# Nanobody substitutions against Treponema pallidum HPr

The target is the phosphocarrier protein HPr from Treponema pallidum.

Target sequence: MVVKTVRVLNRAGVHARPAALIVQAASRFDSKIMLVRDTIRVNAKSIMGVMAMAAGCGSELELVVEGPDEVAALSAIERLFQNKFEEE

Starting nanobody, numbered sequentially along the chain: EVQLVESGGGLVQPGRSLTLSCAASGFTVSTSMMGWYRQAPGKQRELVAAIRSRSTGYADSVKGRFTISRDNAKNSIYLQMNSLRPEDTALYYCARYDFDDEDVAELVWGQGTQVTVSS

Structure prediction before any mutation:
């Protein structure tokens, strides 16, 4: 199991396009991937889950990954946050 | 009714050790994902350690010093904290996750136990 804090850095936050990027990246891996915001945890492979998180710019999230490819999965999702989902 | 009760906090000197306990009721710890969080004054709550089945994960700031464990017979989890530093001073919370099947779920938290590391 690997864990990391990630921050939403893009101005628009986790709207439909970033949510789709997260789900697309997460779905490539066998590991279970969870995002936690405050008291809510979501399945990072679910578009409904990621959208329900409603994470705005500046939000800090806990990324929790557990499975056979957990290190690669963590890196792929973290990269999306670091690159601001290719947005401003 | 799901409940989590943390205990074992206290005032200790830097370099010493503490063991935190979390007694769970209303669910089975062995089939859940559980974690320890902490909140220092003026800061956001942060994940310290998590456990599911045989897998454990740690925040970088505590890796190598803290160990999460589970006792299924007592329906409890523990946090062994070694080489404590003043920066570890916080209110420590036990949390229940649910990793399976639901797209969205709310975490369940205890009331917390205070750890103070001071010389």
């Amino acid at each position: 199991m690997v864990v990391k804090t990630v921050r939403v850095l893009n101005r628009a936050g986790v709207h439909a396009r970033p949510a789709a990027l997260i789900v697309q990246a997460a779905s490539r891996f066998d590991s279970k991937i969870m995002l936690v915001r405050d008291t809510i945890r979501v399945n990072a492979k679910s578009i409904m889950g990621v959208m329900a998180m409603a994470a705005g710019c500046g939000s800090e999230l806990e990324l929790v990954v557990e499975g056979p490819d957990e290190v690669a999965a963590l890196s792929a999702i973290e990269r999306l946050f670091q690159n601001k989902f290719e947005e401003e | 009714e799901v409940q989590l009760v943390e205990s074992g906090g206290g005032l200790v000197q830097p370099g010493r050790s503490l063991t935190l306990s979390c007694a769970a009721s209303g669910f089975t710890v062995s089939t859940s994902m559980m974690g320890w969080y902490r909140q220092a004054p003026g800061k956001q709550r942060e994940l310290v350690a998590a456990i599911r089945s045989r897998s454990t994960g740690y925040a970088d700031s505590v890796k190598g010093r803290f160990t999460i464990s589970r006792d299924n017979a007592k329906n409890s989890i523990y946090l062994q904290m070694n080489s404590l530093r003043p920066e570890d001073t916080a209110l420590y919370y036990c949390a229940r996750y649910d990793f399976d099947d639901e797209d969205v779920a709310e975490l369940v938290w205890g009331q917390g136990t205070q750890v103070t590391v001071s010389s």

All structures here are computer models, and the effects on binding are predicted from them, not measured.

## 1. E102S/A105D

The CDR3 pair E102S/A105D is predicted to boost binding greatly over the starting design. Binder S102 keeps the backbone hydrogen bond that glutamate made to target R41 and adds one from its hydroxyl. Binder D105 retains the backbone pairing with R41, though not alanine's packing against it.

Nearby, binder D101 gains a salt bridge to target K32, binder Y97 shifts from target M34 to R41, and binder V104 loosens from target V42 and G49. A better polar fit may explain the gain, but neither substitution is tested alone. Both are carried forward.

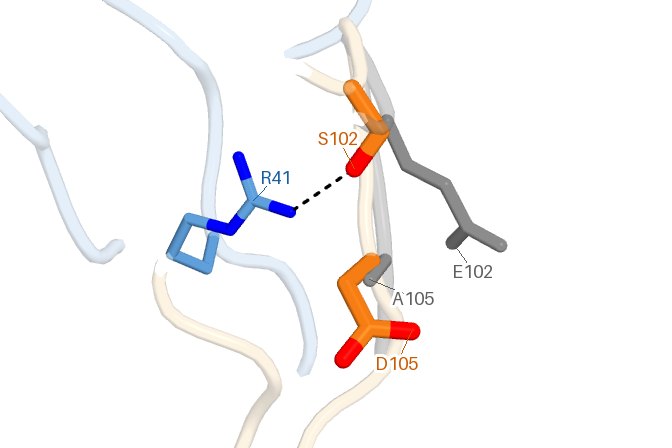
E102S/A105D beside target R41, with old side chains in gray, new ones in orange and the target residue in blue. The close-ups each come from a single predicted structure, whose polar contacts are dashed; a bond that most other predictions lack is treated as absent in the text.

## 2. R52N

Computed binding goes down sharply with R52N in CDR2. The arginine forms a salt bridge with target E66, whereas the shorter, neutral asparagine rests against target M1. Binder S55 also loses its packing on target M1 and E66, and binder D98 its backbone hydrogen bond to target R41. New contacts from binder M33 and F99 do not compensate, suggesting that the charge pair helps anchor CDR2. R52 stays.

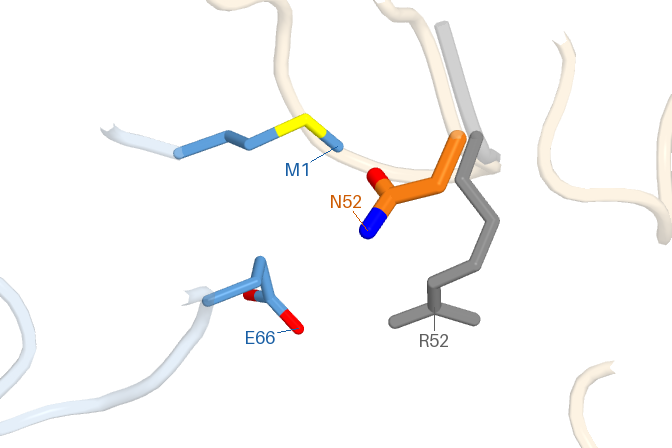
R52N with target M1 and E66.

## 3. L107W

L107W, in CDR3, gives a far poorer predicted binder than the best design so far. The leucine sits against target V36, T39, I40 and R41 while its backbone pairs with that of T39. With tryptophan, the nanobody has no reliable placement, so its contacts cannot be interpreted. The indole is plausibly too bulky to fit while the backbones stay paired, and leucine is retained.

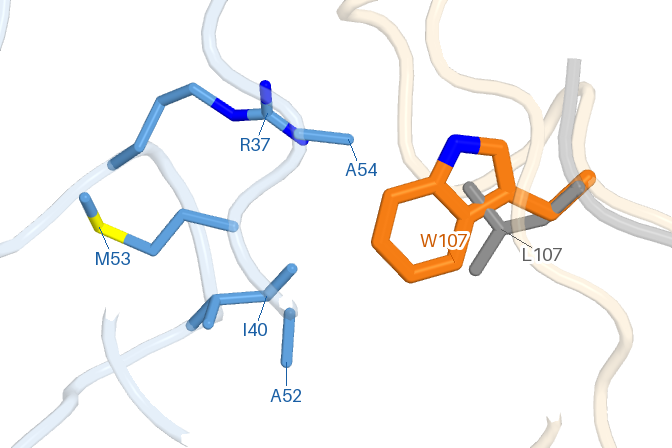
L107W with target R37, I40, A52, M53 and A54, the old binder superimposed on the new pose.

## 4. M33F

The calculation strongly disfavors M33F in CDR1. Methionine contacts target M1, and phenylalanine extends that contact to target M34 and V64. Binder framework residues Y37 and R45 also gain contacts, with target V36 and D38 respectively.

However, the salt bridge from binder D100 to target R41 disappears, as do the hydrogen bond from binder Q44 to the target E60 backbone and the packing of binder F99 on target E66. The rigid ring may gain local packing at the cost of shifting the wider interface. M33 stays.

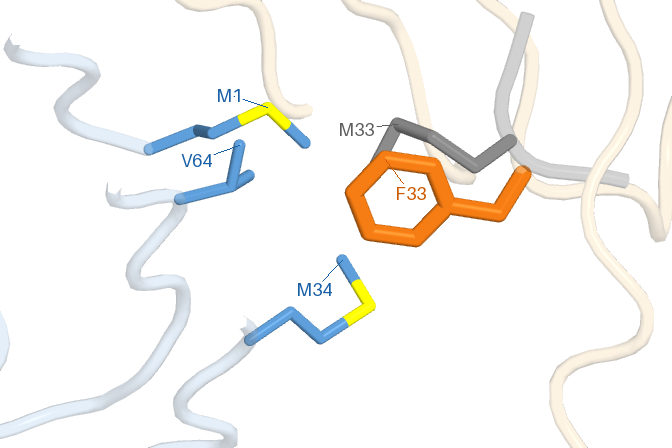
M33F with target M1, M34 and V64.

## 5. G57W/L107Y

G57W/L107Y, spanning CDR2 and CDR3, is predicted to diminish binding. The nanobody adopts a different pose. Binder G57 only grazes target M1 and V3, whereas W57 lies against target I47 and M51. Binder Y107 gives up leucine's packing and its backbone bond to target T39, and merely brushes target S46 and M48. Either aromatic could drive the move, and neither is kept.

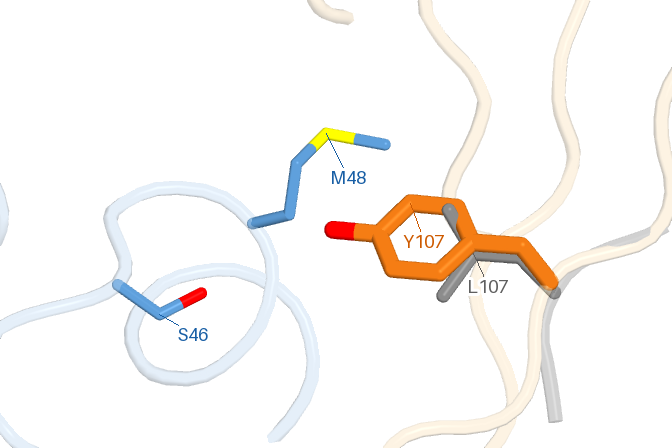
L107Y with target S46 and M48, the old binder overlaid on the new pose.

## 6. A50W

With A50W in CDR2, computed binding falls far below that of the best design so far. The alanine methyl group touches target M1, while the tryptophan candidate cannot be positioned with confidence. There is probably too little room here for a large ring, and alanine remains.

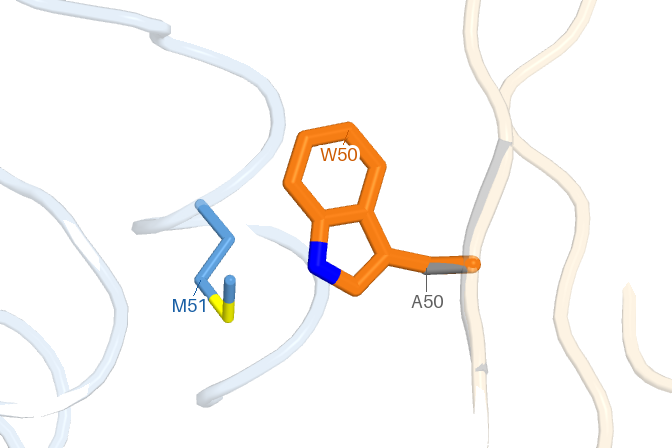
A50W with target M51, the old binder superimposed on the new pose.

## 7. I51V/D98S

I51V/D98S leaves predicted binding essentially unchanged. In CDR2, binder residue 51 only skims target M1 as either isoleucine or valine. In CDR3, S98 preserves aspartate's backbone hydrogen bond to target R41 and adds a side-chain bond. The charge at binder position 98 therefore looks dispensable, although the two substitutions could offset each other. Neither is adopted.

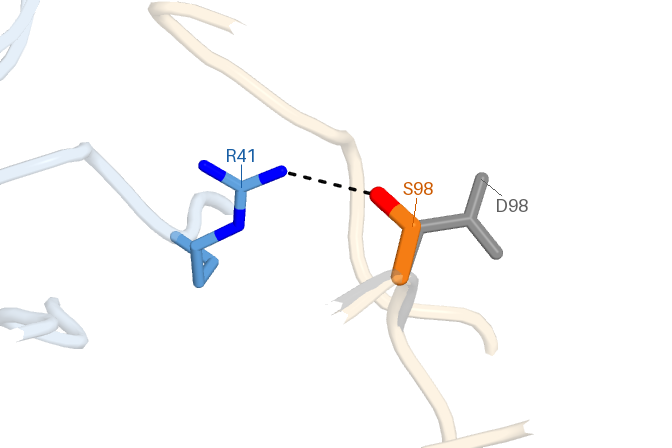
D98S with target R41.

## 8. D105Q

The calculation is about neutral toward D105Q in CDR3. Glutamine maintains the backbone pairing with target R41 and also lies along that residue. Binder D100 gains a backbone hydrogen bond to R41, and binder V104 regains packing on target V42 and G49. Since removing the negative charge has no evident net cost, the main chain appears to matter most at position 105. D105 is retained.

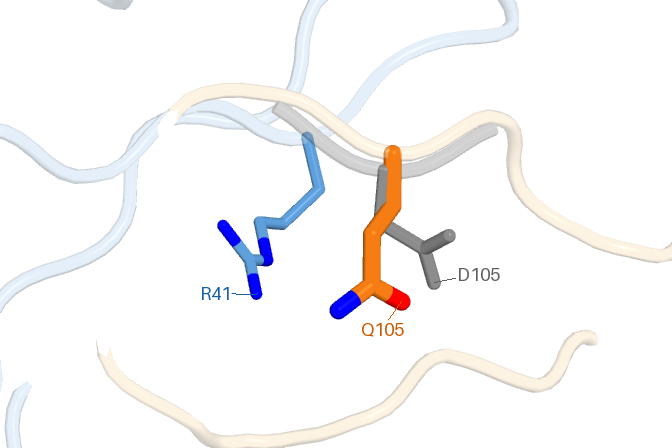
D105Q with target R41.

## 9. A59D/D101Y

A59D/D101Y is a much poorer predicted binder. In the best design so far, A59 of CDR2 has only a glancing contact with target V3, while D101 of CDR3 makes a salt bridge to target K32 and a backbone hydrogen bond to target N43. The candidate has no dependable pose. Tyrosine cannot supply that salt bridge, but the new charge at binder position 59 could also be responsible. Both substitutions are dropped.

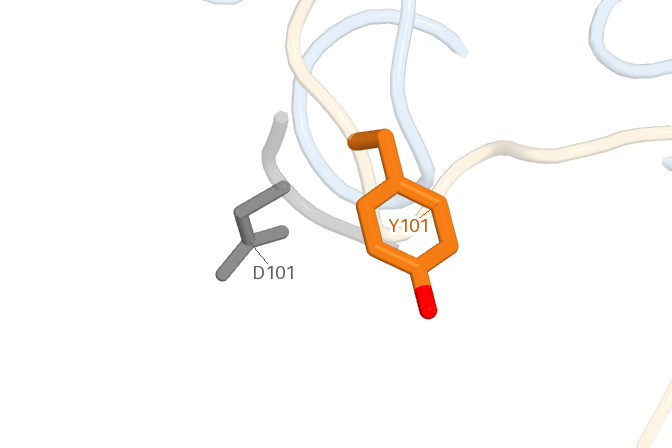
D101Y with the old binder overlaid on the new pose and no target residue near enough to draw.

## 10. D105S

Computed binding holds roughly steady with D105S. Serine keeps the backbone pairing with target R41 and adds a hydroxyl bond to it. Binder Y37 and V104 gain packing contacts, while binder S55 and Y97 lose some. Aspartate, glutamine and serine thus perform alike at this CDR3 position, consistent with a role based on their shared backbone bond. D105 again stays.

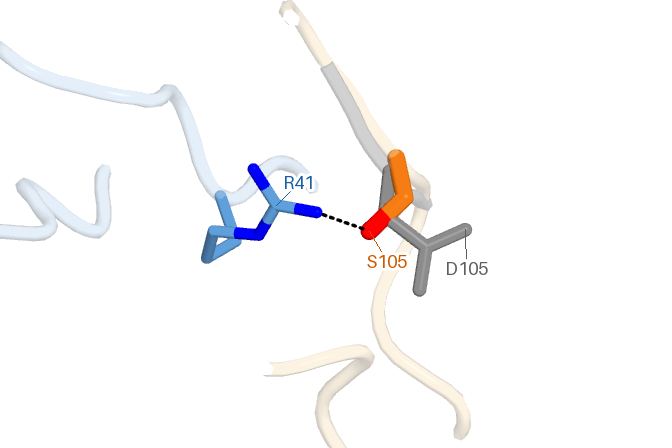
D105S with target R41.

## 11. R52N/L107N

R52N/L107N is heavily disfavored by the calculation. It removes both the CDR2 arginine that pairs with target E66 and the CDR3 leucine that nestles among target V36, T39, I40 and R41, and no trustworthy pose emerges. Because R52N alone already causes a large predicted loss, this candidate says little about asparagine at 107. The pair is discarded.

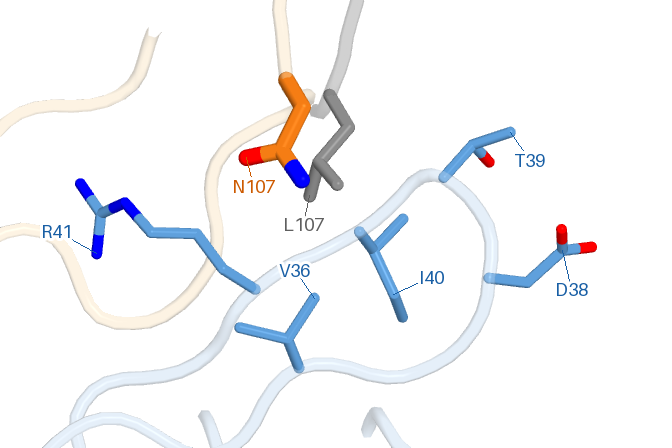
L107N with target V36, D38, T39, I40 and R41.

## 12. A50I/V104Q

A50I/V104Q is predicted to diminish binding severely. Binder A50, in CDR2, sits against target M1, and binder V104, in CDR3, lightly touches target I40, R41, V42, G49 and A52. The candidate's placement is too uncertain to assign new contacts. Crowding at position 50 would agree with the A50W result, but a polar glutamine beside a largely nonpolar patch may also hurt. Neither substitution is kept.

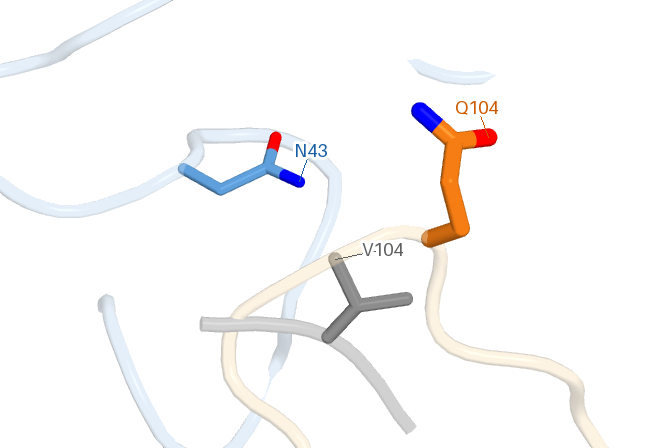
V104Q with target N43, the old binder superimposed on the new pose.

## 13. R54G/F99W

R54G/F99W is slightly favored by the calculation. Binder position 54, in CDR2, makes no persistent target contact before or after. In CDR3, W99 preserves phenylalanine's packing on target K32, M34 and E66, reaches target V64, and forms a hydrogen bond to E66. Binder S55 loses its packing against E66.

The indole offers a broader surface and an NH donor, which suit a nonpolar patch bordered by a carboxylate. That is a plausible source of the small gain, though an indirect effect of R54G cannot be excluded. Both substitutions enter the best design so far.

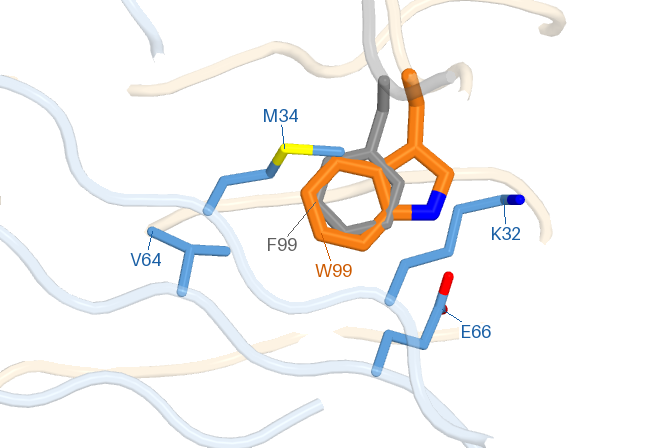
F99W with target K32, M34, V64 and E66.

## 14. L107I

Computed binding goes up slightly with L107I in CDR3. Like leucine, isoleucine contacts target V36, T39, I40 and R41 and pairs its backbone with T39. The differences appear in the binder framework, where Y37 now meets target V36 and W109 forms a hydrogen bond to the backbone of target D38. Moving the side-chain branch while keeping size and hydrophobicity may let these neighbors settle closer. I107 is carried forward.

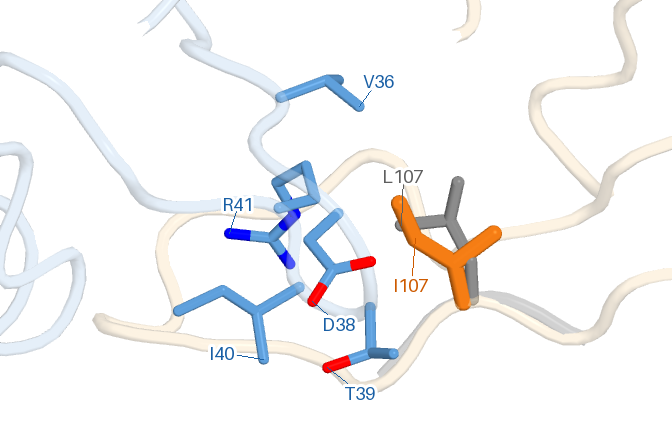
L107I with target V36, D38, T39, I40 and R41.

## 15. A50W/R52H

The CDR2 pair A50W/R52H makes a far poorer predicted binder than the best design so far. It replaces the alanine against target M1 and the arginine bridging to target E66, leaving the binding mode unresolved. Histidine is shorter than arginine and mostly neutral, so it is unlikely to sustain the bridge. However, A50W alone is strongly disfavored in candidate 6, so the cost of R52H is unknown. The pair is set aside.

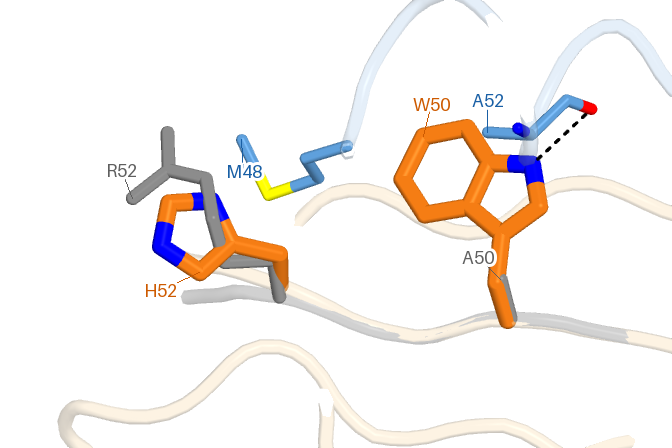
A50W/R52H with target M48 and A52, the old binder overlaid on the new pose.

## 16. S102D/I107N

S102D/I107N, both in CDR3, sends computed binding steeply down. The hydrogen bonds from binder S102 to target R41 vanish, and D102 makes only marginal contact with target R41 and N43, despite a charge that could complement arginine. Binder N107 keeps the backbone bond to target T39 but loses isoleucine's packing.

Farther away, binder Q44 trades contacts with target G58 and E60 for one with D38, and binder L47 loses its backbone bond to target E62. Like charges also approach each other: binder E46 nears target E62, and binder R52 nears target K32. Either substitution could initiate this apparent slippage, and neither is adopted.

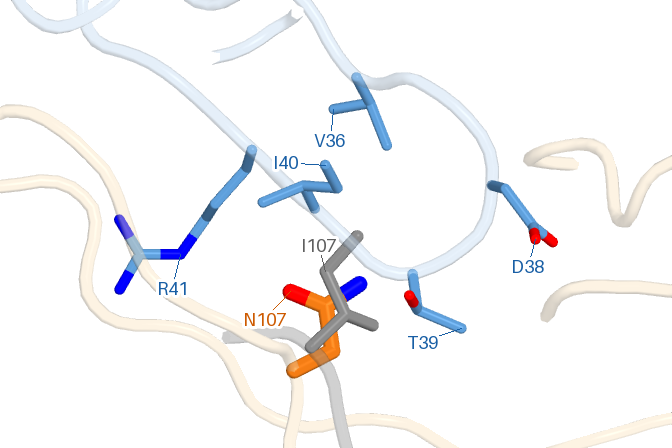
I107N with target V36, D38, T39, I40 and R41.

## Final design

The best design overall is candidate 14, carrying R54G/F99W/E102S/A105D/L107I. It is a far better predicted binder than the start, and its interface is modelled with confidence.

Final sequence: EVQLVESGGGLVQPGRSLTLSCAASGFTVSTSMMGWYRQAPGKQRELVAAIRSGSTGYADSVKGRFTISRDNAKNSIYLQMNSLRPEDTALYYCARYDWDDSDVDEIVWGQGTQVTVSS

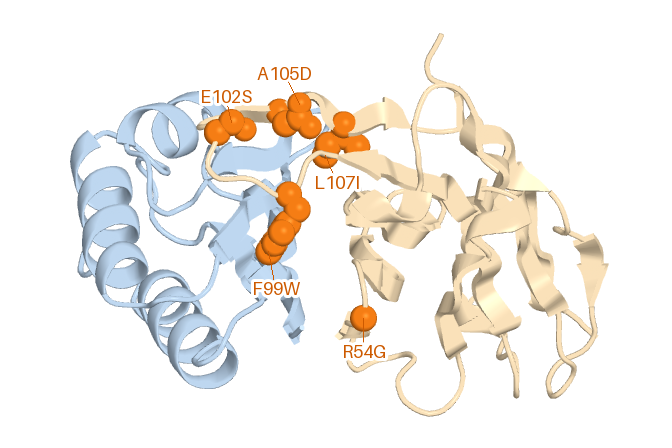
The final complex, with the target in pale blue, the binder in pale orange and side chains that differ from the start as orange spheres.

## What the predictions favor against HPr

The predictions favor a CDR3 that runs along target residues 39 to 43, with the backbones of binder positions 103, 105 and 107 bonded to target N43, R41 and T39 respectively. Target R41 is the hub, also engaging binder Y97, D98, D100 and S102. Serine at binder position 102 belongs to the pair with the largest gain, although its own share is not isolated. Position 105 accepts aspartate, glutamine or serine.

Binder position 107 does best with a medium-sized aliphatic side chain, isoleucine slightly ahead of leucine. The favored designs also place an aromatic at binder position 99 against target M34, and pair binder R52 with target E66 and binder D101 with target K32. Beside target M1, they keep a small alanine at binder position 50 and a flexible methionine at 33.

The clearest choices to avoid in the binder are tryptophan at 50 or 107, phenylalanine at 33 and asparagine at 52. Tyrosine or asparagine at 107, isoleucine at 50, tyrosine at 101 and aspartate at 102 are suspect, but appear only in disfavored pairs. Added local contacts do not reliably raise predicted binding, and every favored candidate preserves the CDR3 backbone pairing and existing salt bridges.